# Sequence variants of a minibinder against a bacterial phosphohistidine phosphatase

The target was a bacterial phosphohistidine phosphatase.

Target sequence: MQDSQRQLTVRGQHEVNQMALWLQQHYAAFDWIWASPYTRTRQTAELMLAKQAPFSQLDIVPELVPDGDAAVFKSYLDARLADTPDARVLLVSHMPLVSFLVEAFSQPGQTPVFSTAQLACIDYRPERGGRLLERLSPQELALLSV

Starting binder sequence: EIYIAIIGDPLFANPKNPRPPPDPGDPYDIEDFLEDMEDIIEDYLDSDGFSEEAREEKREYFKKKFERFEKKYEKRRKEEEEEERRRR

Predicted starting complex, target first:
């Protein structure tokens, strides 16, 4: 089976739903959800969208594939933010790209290894750069559930 | 105020090498990071229907990317150490 066509397991869907609920409870709704075209990231993005606002828009972004280029993607997002400076963006992507995305939007050397369904939350503005606020996995979330 | 939340790979139907979360409190180690990245790339290349030629092309692409990343990381560490010495 091609990797790009692999689907989320039932456990994977549960983990994504936990993270989606946590985001909904702790962050303002995202204006954009941008996802890699892979089947599993499309599924993840749809589950995330289900917990977001009616104004939230899901787009498929080919640059978010595993062998994507973080600098190229950052240039693309910065151009979109120039038109919509207050947009809140959720990115749904893969290792290894997500580690380099964290670096591109925060600081050199900040390249965490992601586990499945892990979040990295970054406070970012193009003019000032970004700061990695937190990383959260479904395992850590079990300690925070209601 | 702008927040970017980034989600990594969710668990999928047939993972060849599932990645555990890093242990909390472990110090960052660039060599461990690069080893993990190489393992992830080899799994990616093995799991897709790439020709052998395409695999070698993508392998070289990632090798160059990791080499550039490692150089930037070491440069930034040296600059931070120099700044700390000069503040004292």
């Amino acid at each position: 089976m091609q990797d790009s066509q692999r689907q989320l397991t039932v456990r994977g869907q549960h983990e994504v739903n936990q993270m989606a609920l946590w985001l909904q409870q702790h962050y303002a709704a995202f204006d954009w959800i941008w996802a890699s075209p892979y089947t599993r990231t499309r599924q993840t993005a749809e589950l995330m969208l289900a917990k977001q606002a009616p104004f939230s828009q899901l787009d498929i972004v080919p640059e978010l594939v595993p062998d994507g280029d973080a600098a190229v993607f950052k240039s693309y997002l910065d151009a979109r933010l120039a038109d919509t400076p207050d947009a809140r963006v959720l990115l749904v992507s893969h290792m290894p790209l997500v580690s380099f995305l964290v670096e591109a939007f925060s600081q050199p050397g900040q390249t965490p290894v992601f586990s499945t369904a892990q979040l990295a939350c970054i406070d970012y503005r193009p003019e000032r750069g970004g700061r990695l606020l937190e990383r959260l996995s479904p395992q850590e979330l079990a300690l925070l559930s209601v | 105020e702008i927040y970017i939340a980034i989600i990594g790979d969710p668990l999928f139907a047939n993972p060849k090498n599932p990645r555990p979360p890093p242990d909390p409190g472990d110090p960052y180690d660039i060599e461990d990071f690069l080893e993990d990245m190489e393992d992830i790339i080899e799994d990616y290349l093995d799991s897709d229907g790439f020709s052998e030629e395409a695999r070698e092309e993508k392998r070289e692409y990632f090798k160059k990317k990791f080499e550039r990343f490692e150089k930037k990381y070491e440069k930034r560490r040296k600059e931070e150490e120099e700044e700390e010495r000069r503040r004292r």

All structures and effects described here were computed from models of the binding interface, and none was measured.

## The N-terminal strand and its adjoining loop

The first variant combined E1->N, at the binder's N-terminus, with Y3->K, in its strand, and was predicted to strengthen binding. E1 had lain near the like-charged target D123, whereas the neutral N1 only grazed that region. Y3 had rested against target Y27, R88, D123 and L133. K3 instead lay against target Y124, hydrogen-bonded to the backbone of P85, and paired its own backbone with I122 as well as V89. Charge relief and better strand pairing may both have helped, but the mutations were not tested separately. This variant became the incumbent.

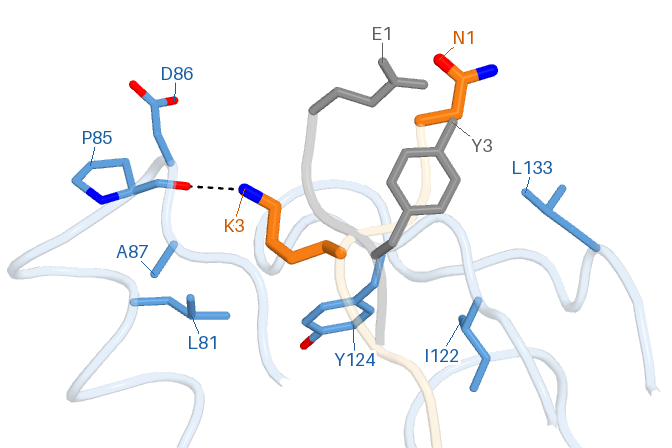
Binder mutations E1->N and Y3->K near target P85, D86, I122 and Y124, with old side chains in gray, new ones in orange and target residues in blue. In every panel, a dashed line is a polar contact in that particular model; the text goes by what most predictions agree on, which may be fewer bonds.

The strand mutation I4->T left predicted binding essentially unchanged. I4 had filled a hydrophobic site formed by target L77, V89, L91, F105 and Y124. The smaller, polar threonine kept only L91 and the backbone hydrogen bond to I122, so the wider packing appeared dispensable here. The incumbent retained I4.

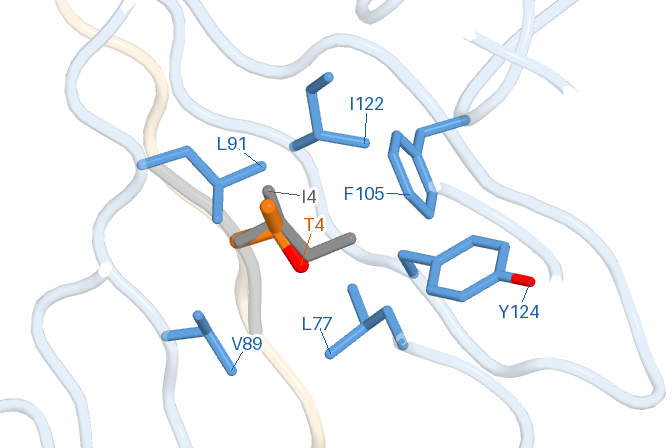
Binder mutation I4->T among target L77, V89, L91, F105 and Y124.

A13->N, in the loop after the strand, was computed to be neutral and was not adopted. Both residues made a backbone hydrogen bond to target Q7, and N13 added a backbone-mediated bond to R6. Such bonds can depend little on the side chain, which may explain the tolerance.

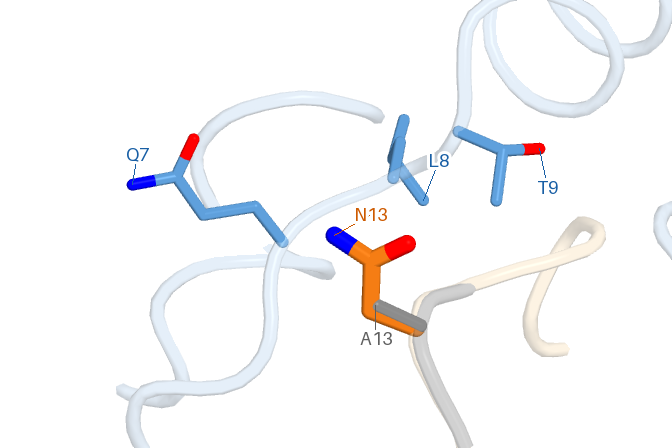
Binder mutation A13->N beside target Q7, L8 and T9.

## The helices and other contact segments

Pairing F62->I with F66->Y in the second helix was predicted to weaken binding. In the incumbent, F62 lay against target D67 and P96, and F66 against F100. The variant could not be placed reliably on the target, so its contacts were unknown. Removing one ring and adding a hydroxyl to the other might each disturb this largely nonpolar patch. Neither mutation was kept.

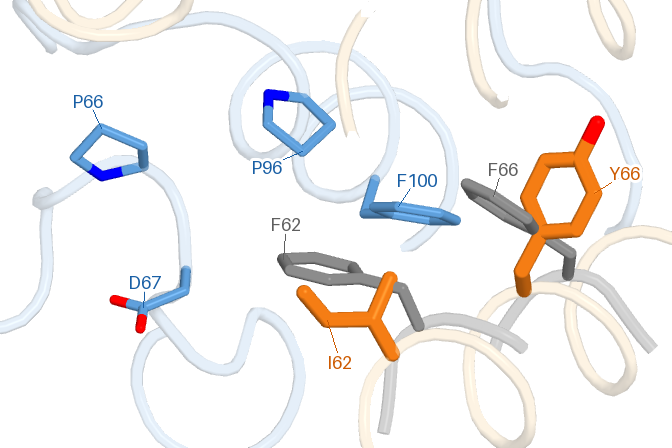
Binder mutations F62->I and F66->Y, with the variant laid onto the earlier design's pose, near target D67, P96 and F100.

The combination of I4->L in the strand and D48->L in the loop between the helices was computed to be unfavorable and was set aside. Its binding mode was uncertain. D48 had hydrogen-bonded to target Y38, despite sitting near the like-charged D3, and a leucine side chain cannot make that bond. Leucine also branches differently from isoleucine and might fit the site around target L91 less well, so neither mutation could be singled out.

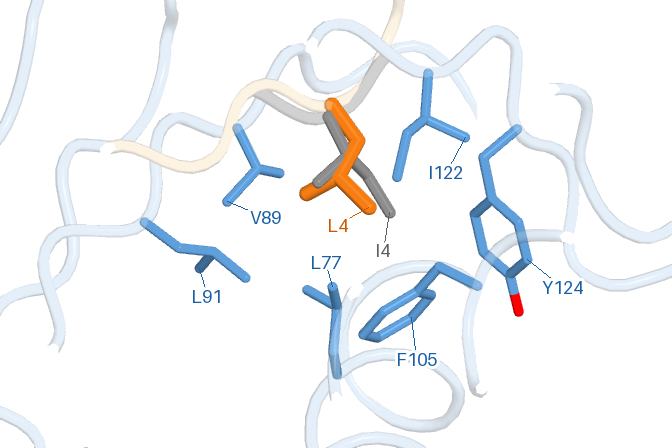
Binder mutation I4->L among target L77, V89, L91, F105 and Y124.

P22->V, in the long loop before the first helix, was also predicted to weaken binding, and proline was retained. P22 had made no consistent contact with the target, and the variant yielded no dependable model of the complex. Contacts therefore did not explain the result, although proline's rigid backbone may have helped to shape the loop.

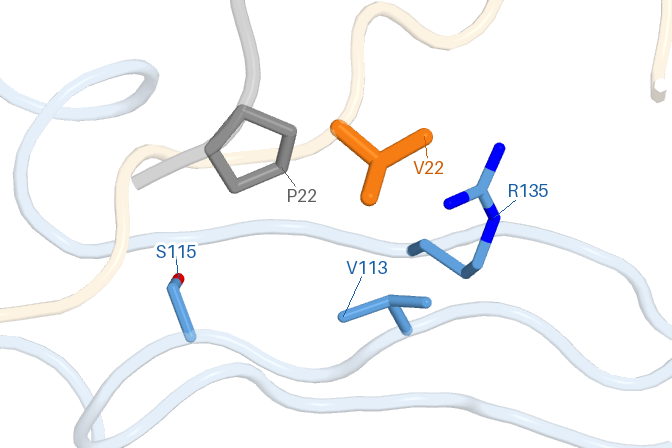
Binder mutation P22->V near target V113, S115 and R135.

S47->K, at the end of the first helix, was predicted to strengthen binding greatly. Like serine, the lysine touched target D3, and its positive charge could suit that acidic neighbor. However, no salt bridge appeared there, and K47 also approached the like-charged target R6. Elsewhere, binder K65 gained a salt bridge to target D69, M37 reached target S99, and Y28 met target G109 as F69 left it. The benefit may thus have come from a better overall seating of the binder. This variant became the incumbent.

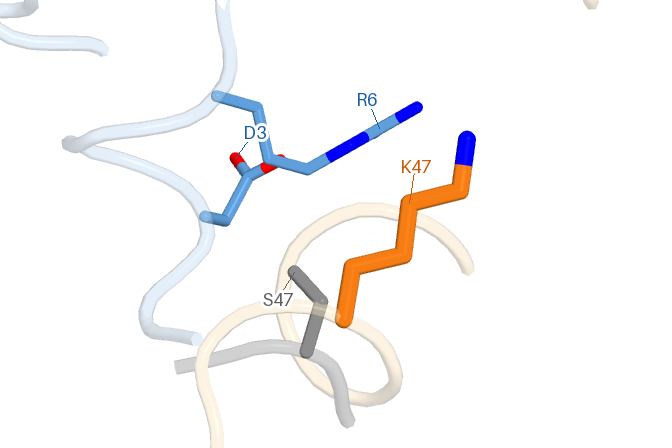
Binder mutation S47->K beside target D3 and R6.

In the second helix, Y73->W was computed to be strongly unfavorable. Y73 had rested on the target loop at P108 and G109, whereas tryptophan only brushed G109. The larger ring apparently could not lie against this loop in the same way, and new contacts at binder I4 and L11 did not compensate. Y73 was retained.

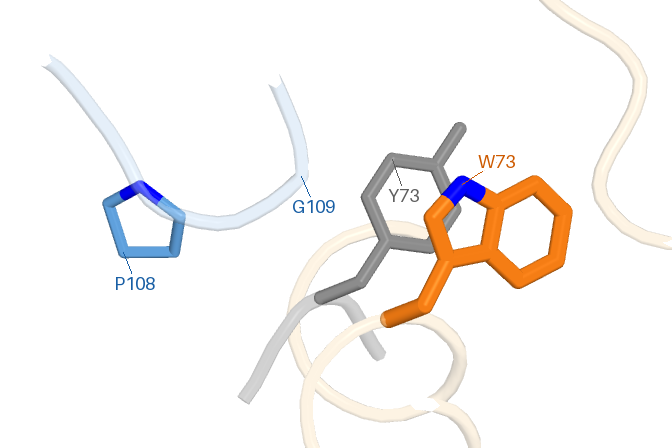
Binder mutation Y73->W beside target P108 and G109.

## The strand's far end and the second helix

Binding was predicted to weaken sharply with I7->R in the strand. I7 had sat among target M19, M48, V92 and A117. Arginine preserved the backbone pairing with target L91 and S93 and added a hydrogen bond to the backbone of A117, but lost M19. One new bond probably could not repay the cost of placing a charge in such nonpolar surroundings. The mutation was dropped.

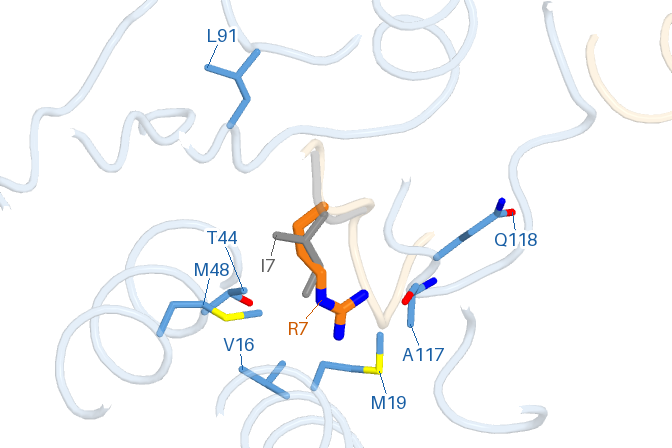
Binder mutation I7->R among target V16, M19, T44, M48 and A117.

The charge reversal K72->E, in the second helix, was computed to be highly unfavorable. K72 had formed a salt bridge with target E103 and touched P108, and glutamate kept only the P108 contact. Exchanging an attraction for a potential repulsion offered the simplest explanation, although binder Y28 also lost target G109. The incumbent kept its lysine.

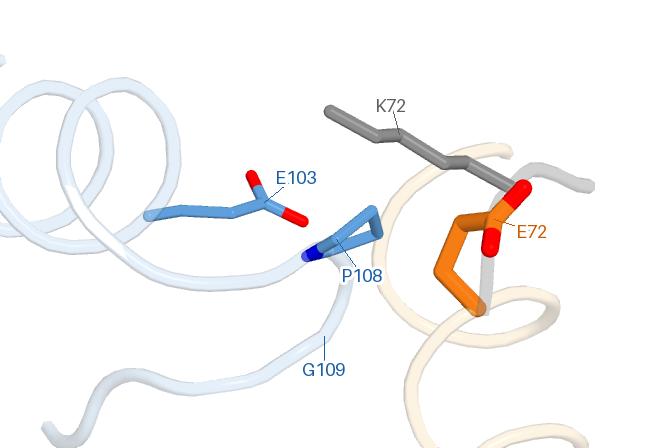
Binder mutation K72->E near target E103, P108 and G109.

A variant carrying I7->F in the strand and Y73->Q in the second helix was predicted to weaken binding. F7 touched more of the target than isoleucine had, adding V16, T44, Q118 and L119 while losing V92. Q73 traded the tyrosine's packing against target P108 and G109 for a hydrogen bond to the G109 backbone. Binder L11, F12 and Y28 also lost contacts. The broader reach of F7 thus brought no net benefit in this pair, though either mutation could have caused the decline, and neither was carried forward.

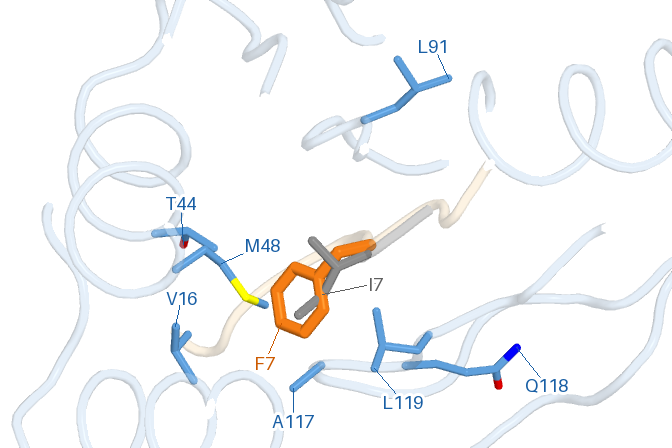
Binder mutation I7->F among target V16, T44, M48, A117 and L119.

For D9->Y, just beyond the strand, the predicted weakening of binding was large. D9 had made a salt bridge with target R40 and a hydrogen bond to H94. Tyrosine lost both, turning toward target L8, T116 and A117 and hydrogen-bonding to T44. Neighboring binder contacts were rearranged as well. The site seemed to need a compact, negative side chain more than added surface, and D9 stayed.

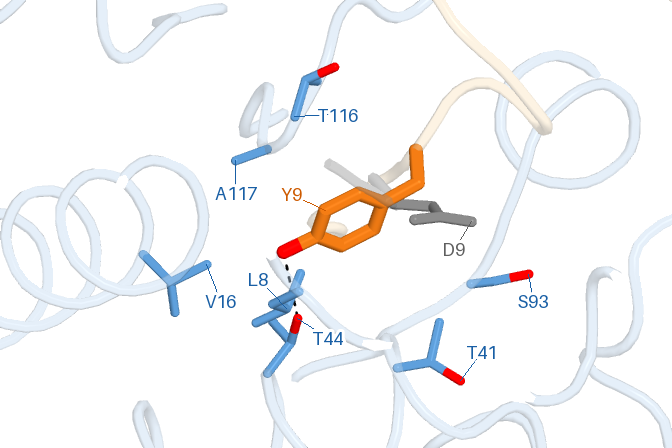
Binder mutation D9->Y near target L8, T44, T116 and A117.

## Nonpolar contacts of the strand, helices and loops

Together, I2->F near the N-terminus and F33->V in the first helix were computed to be very unfavorable. I2 had contacted target Y27, F30, C121, I122 and L133, of which phenylalanine kept only Y27, although the backbone-mediated bond to R88 survived. F33 had covered target S99, P112 and V113, while valine reached only V113. The salt bridge from binder K65 to target D69 also disappeared. Both positions lost packing, so the cost could not be divided between them, and the incumbent stood.

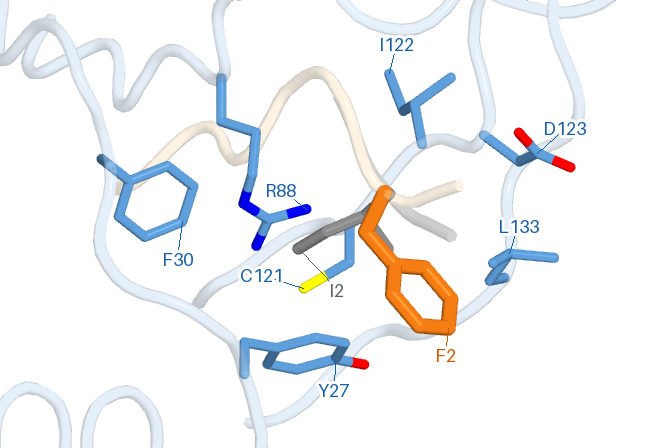
Binder mutation I2->F near target Y27, F30, C121, I122 and L133.

F62->M with K65->V, both in the second helix, was predicted to weaken binding substantially. No trustworthy arrangement of the complex emerged. In the incumbent, F62 lay against target D67, P96 and F100, while K65 leaned on F100 and formed the salt bridge to D69. Valine cannot supply that charge and is poorly suited to helices, and methionine lacks a flat ring. Any of these differences may have mattered, and both mutations were discarded.

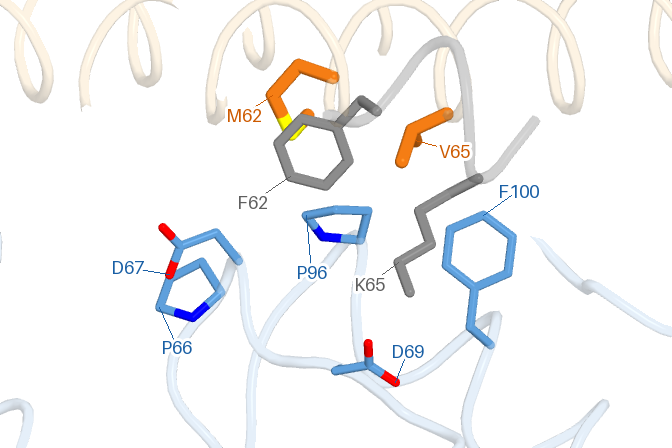
Binder mutations F62->M and K65->V near target D67, D69, P96 and F100.

Combining I6->V in the strand with I40->Y in the first helix was computed to be markedly unfavorable, and the variant was not kept. I6 had occupied a pocket of target L91, V98, L101 and F114, and I40 had touched target M95 and V113. Valine might underfill the pocket and tyrosine might crowd its site, but the variant's position on the target was too uncertain to assess either idea.

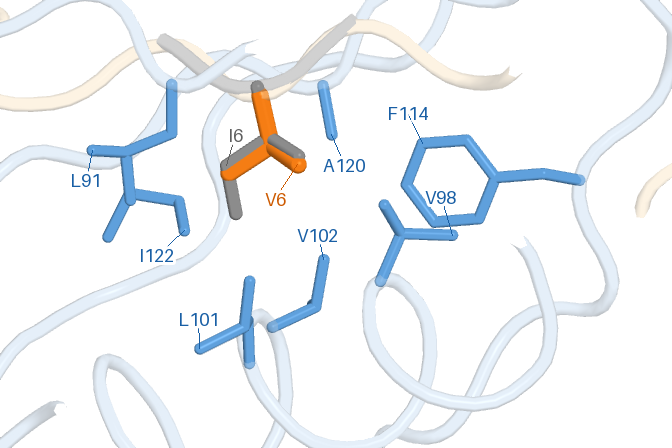
Binder mutation I6->V among target L91, V98, L101 and F114.

Placing both F33->Y and I41->Y in the first helix was predicted to weaken binding considerably. Y33 left target S99 and P112, kept V113, and moved against M95 and F114, hydrogen-bonding to the F114 backbone. Y41 touched target P96, as isoleucine had. The binder as a whole shifted, and its L11, F12 and Y28 lost contacts. The added bulk or polarity may have displaced the helix, though the responsible tyrosine was not identified. Neither was adopted.

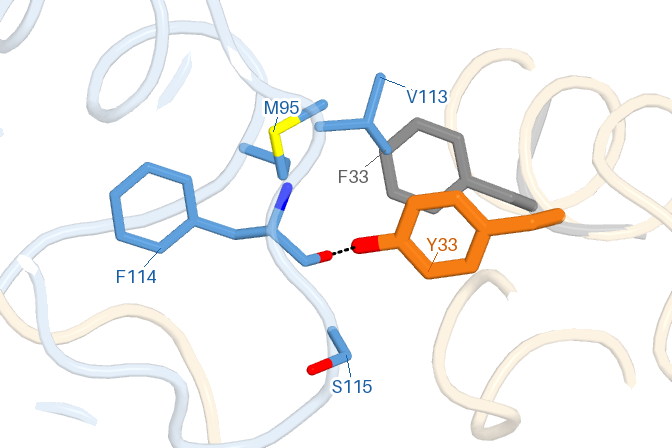
Binder mutation F33->Y, with the old binder laid onto the new pose, near target M95, V113 and F114.

The single strand mutation I6->T was computed to be unfavorable. Threonine kept target L91 and the backbone hydrogen bond to A120 but lost V98, L101 and F114. A shorter, hydroxyl-bearing side chain probably left this hydrophobic pocket poorly filled. The same substitution had been tolerated at position 4, which suggested that position 6 depended more on its packing. I6 was retained.

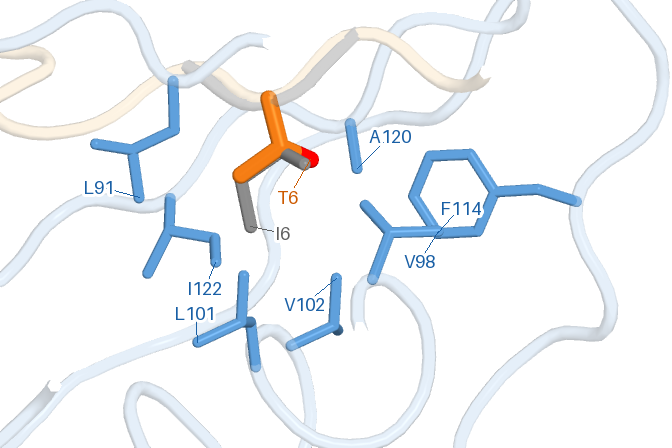
Binder mutation I6->T among target L91, V98, L101 and F114.

Y28->F, in the loop before the first helix, was predicted to strengthen binding. Y28 had touched target G109 but made no hydrogen bond to the target in the incumbent. Phenylalanine kept G109 and added T111, and binder K47 no longer lay close to the like-charged target R6. Removing the hydroxyl may have let the ring settle more closely against the target loop. This variant became the incumbent.

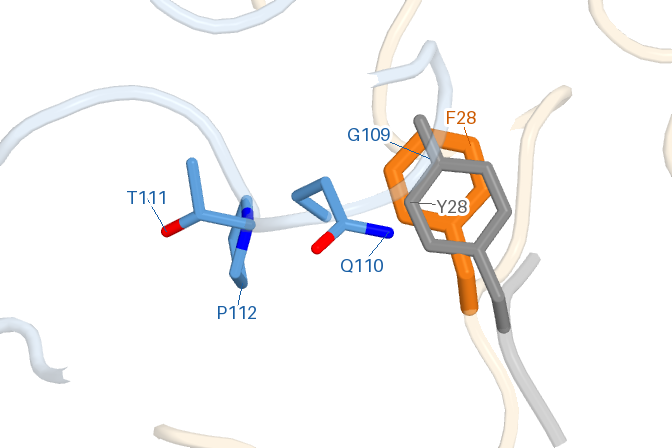
Binder mutation Y28->F beside target G109, Q110, T111 and P112.

## Features favored at the interface

The best design overall carried E1->N, Y3->K, Y28->F and S47->K. It was predicted to bind far more strongly than the starting design, and its interface was modelled with confidence.

Final binder sequence: NIKIAIIGDPLFANPKNPRPPPDPGDPFDIEDFLEDMEDIIEDYLDKDGFSEEAREEKREYFKKKFERFEKKYEKRRKEEEEEERRRR

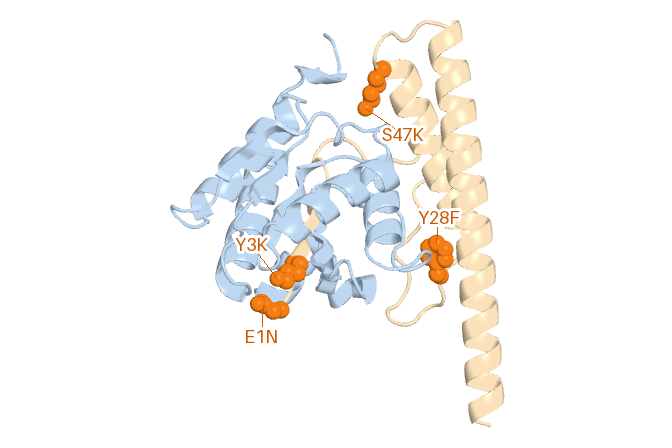
The whole final complex, with the target in pale blue, the binder in pale orange and side chains that differ from the start as orange spheres.

The predictions favored a binder strand paired on both sides, with target V89 to S93 and Q118 to I122. Isoleucine suited the nonpolar sites at binder positions 6 and 7, whereas position 4 tolerated threonine. A neutral N1 and a lysine at position 3 were favored as a pair.

Charge complementarity was favored at binder D9, opposite target R40 and H94, and at K72, opposite target E103. Lysine was also preferred at position 47, near target D3, and K65 bridged to target D69. Aromatic rings suited the target loop from P108 to T111, with phenylalanine at binder position 28 and tyrosine at 73. Binder I2 against target Y27 and F30, and F33, I40, I41, F62 and F66 across the surface of target M95, P96, F100 and V113, appeared worth preserving, although these were changed only in double mutations.

The predictions argued against a small polar residue at position 6, arginine at 7, a bulky ring at 9, an acid at 72, tryptophan at 73 and valine in place of P22. They generally favored keeping close nonpolar packing and salt bridges over exchanging them for bulk or an isolated hydrogen bond.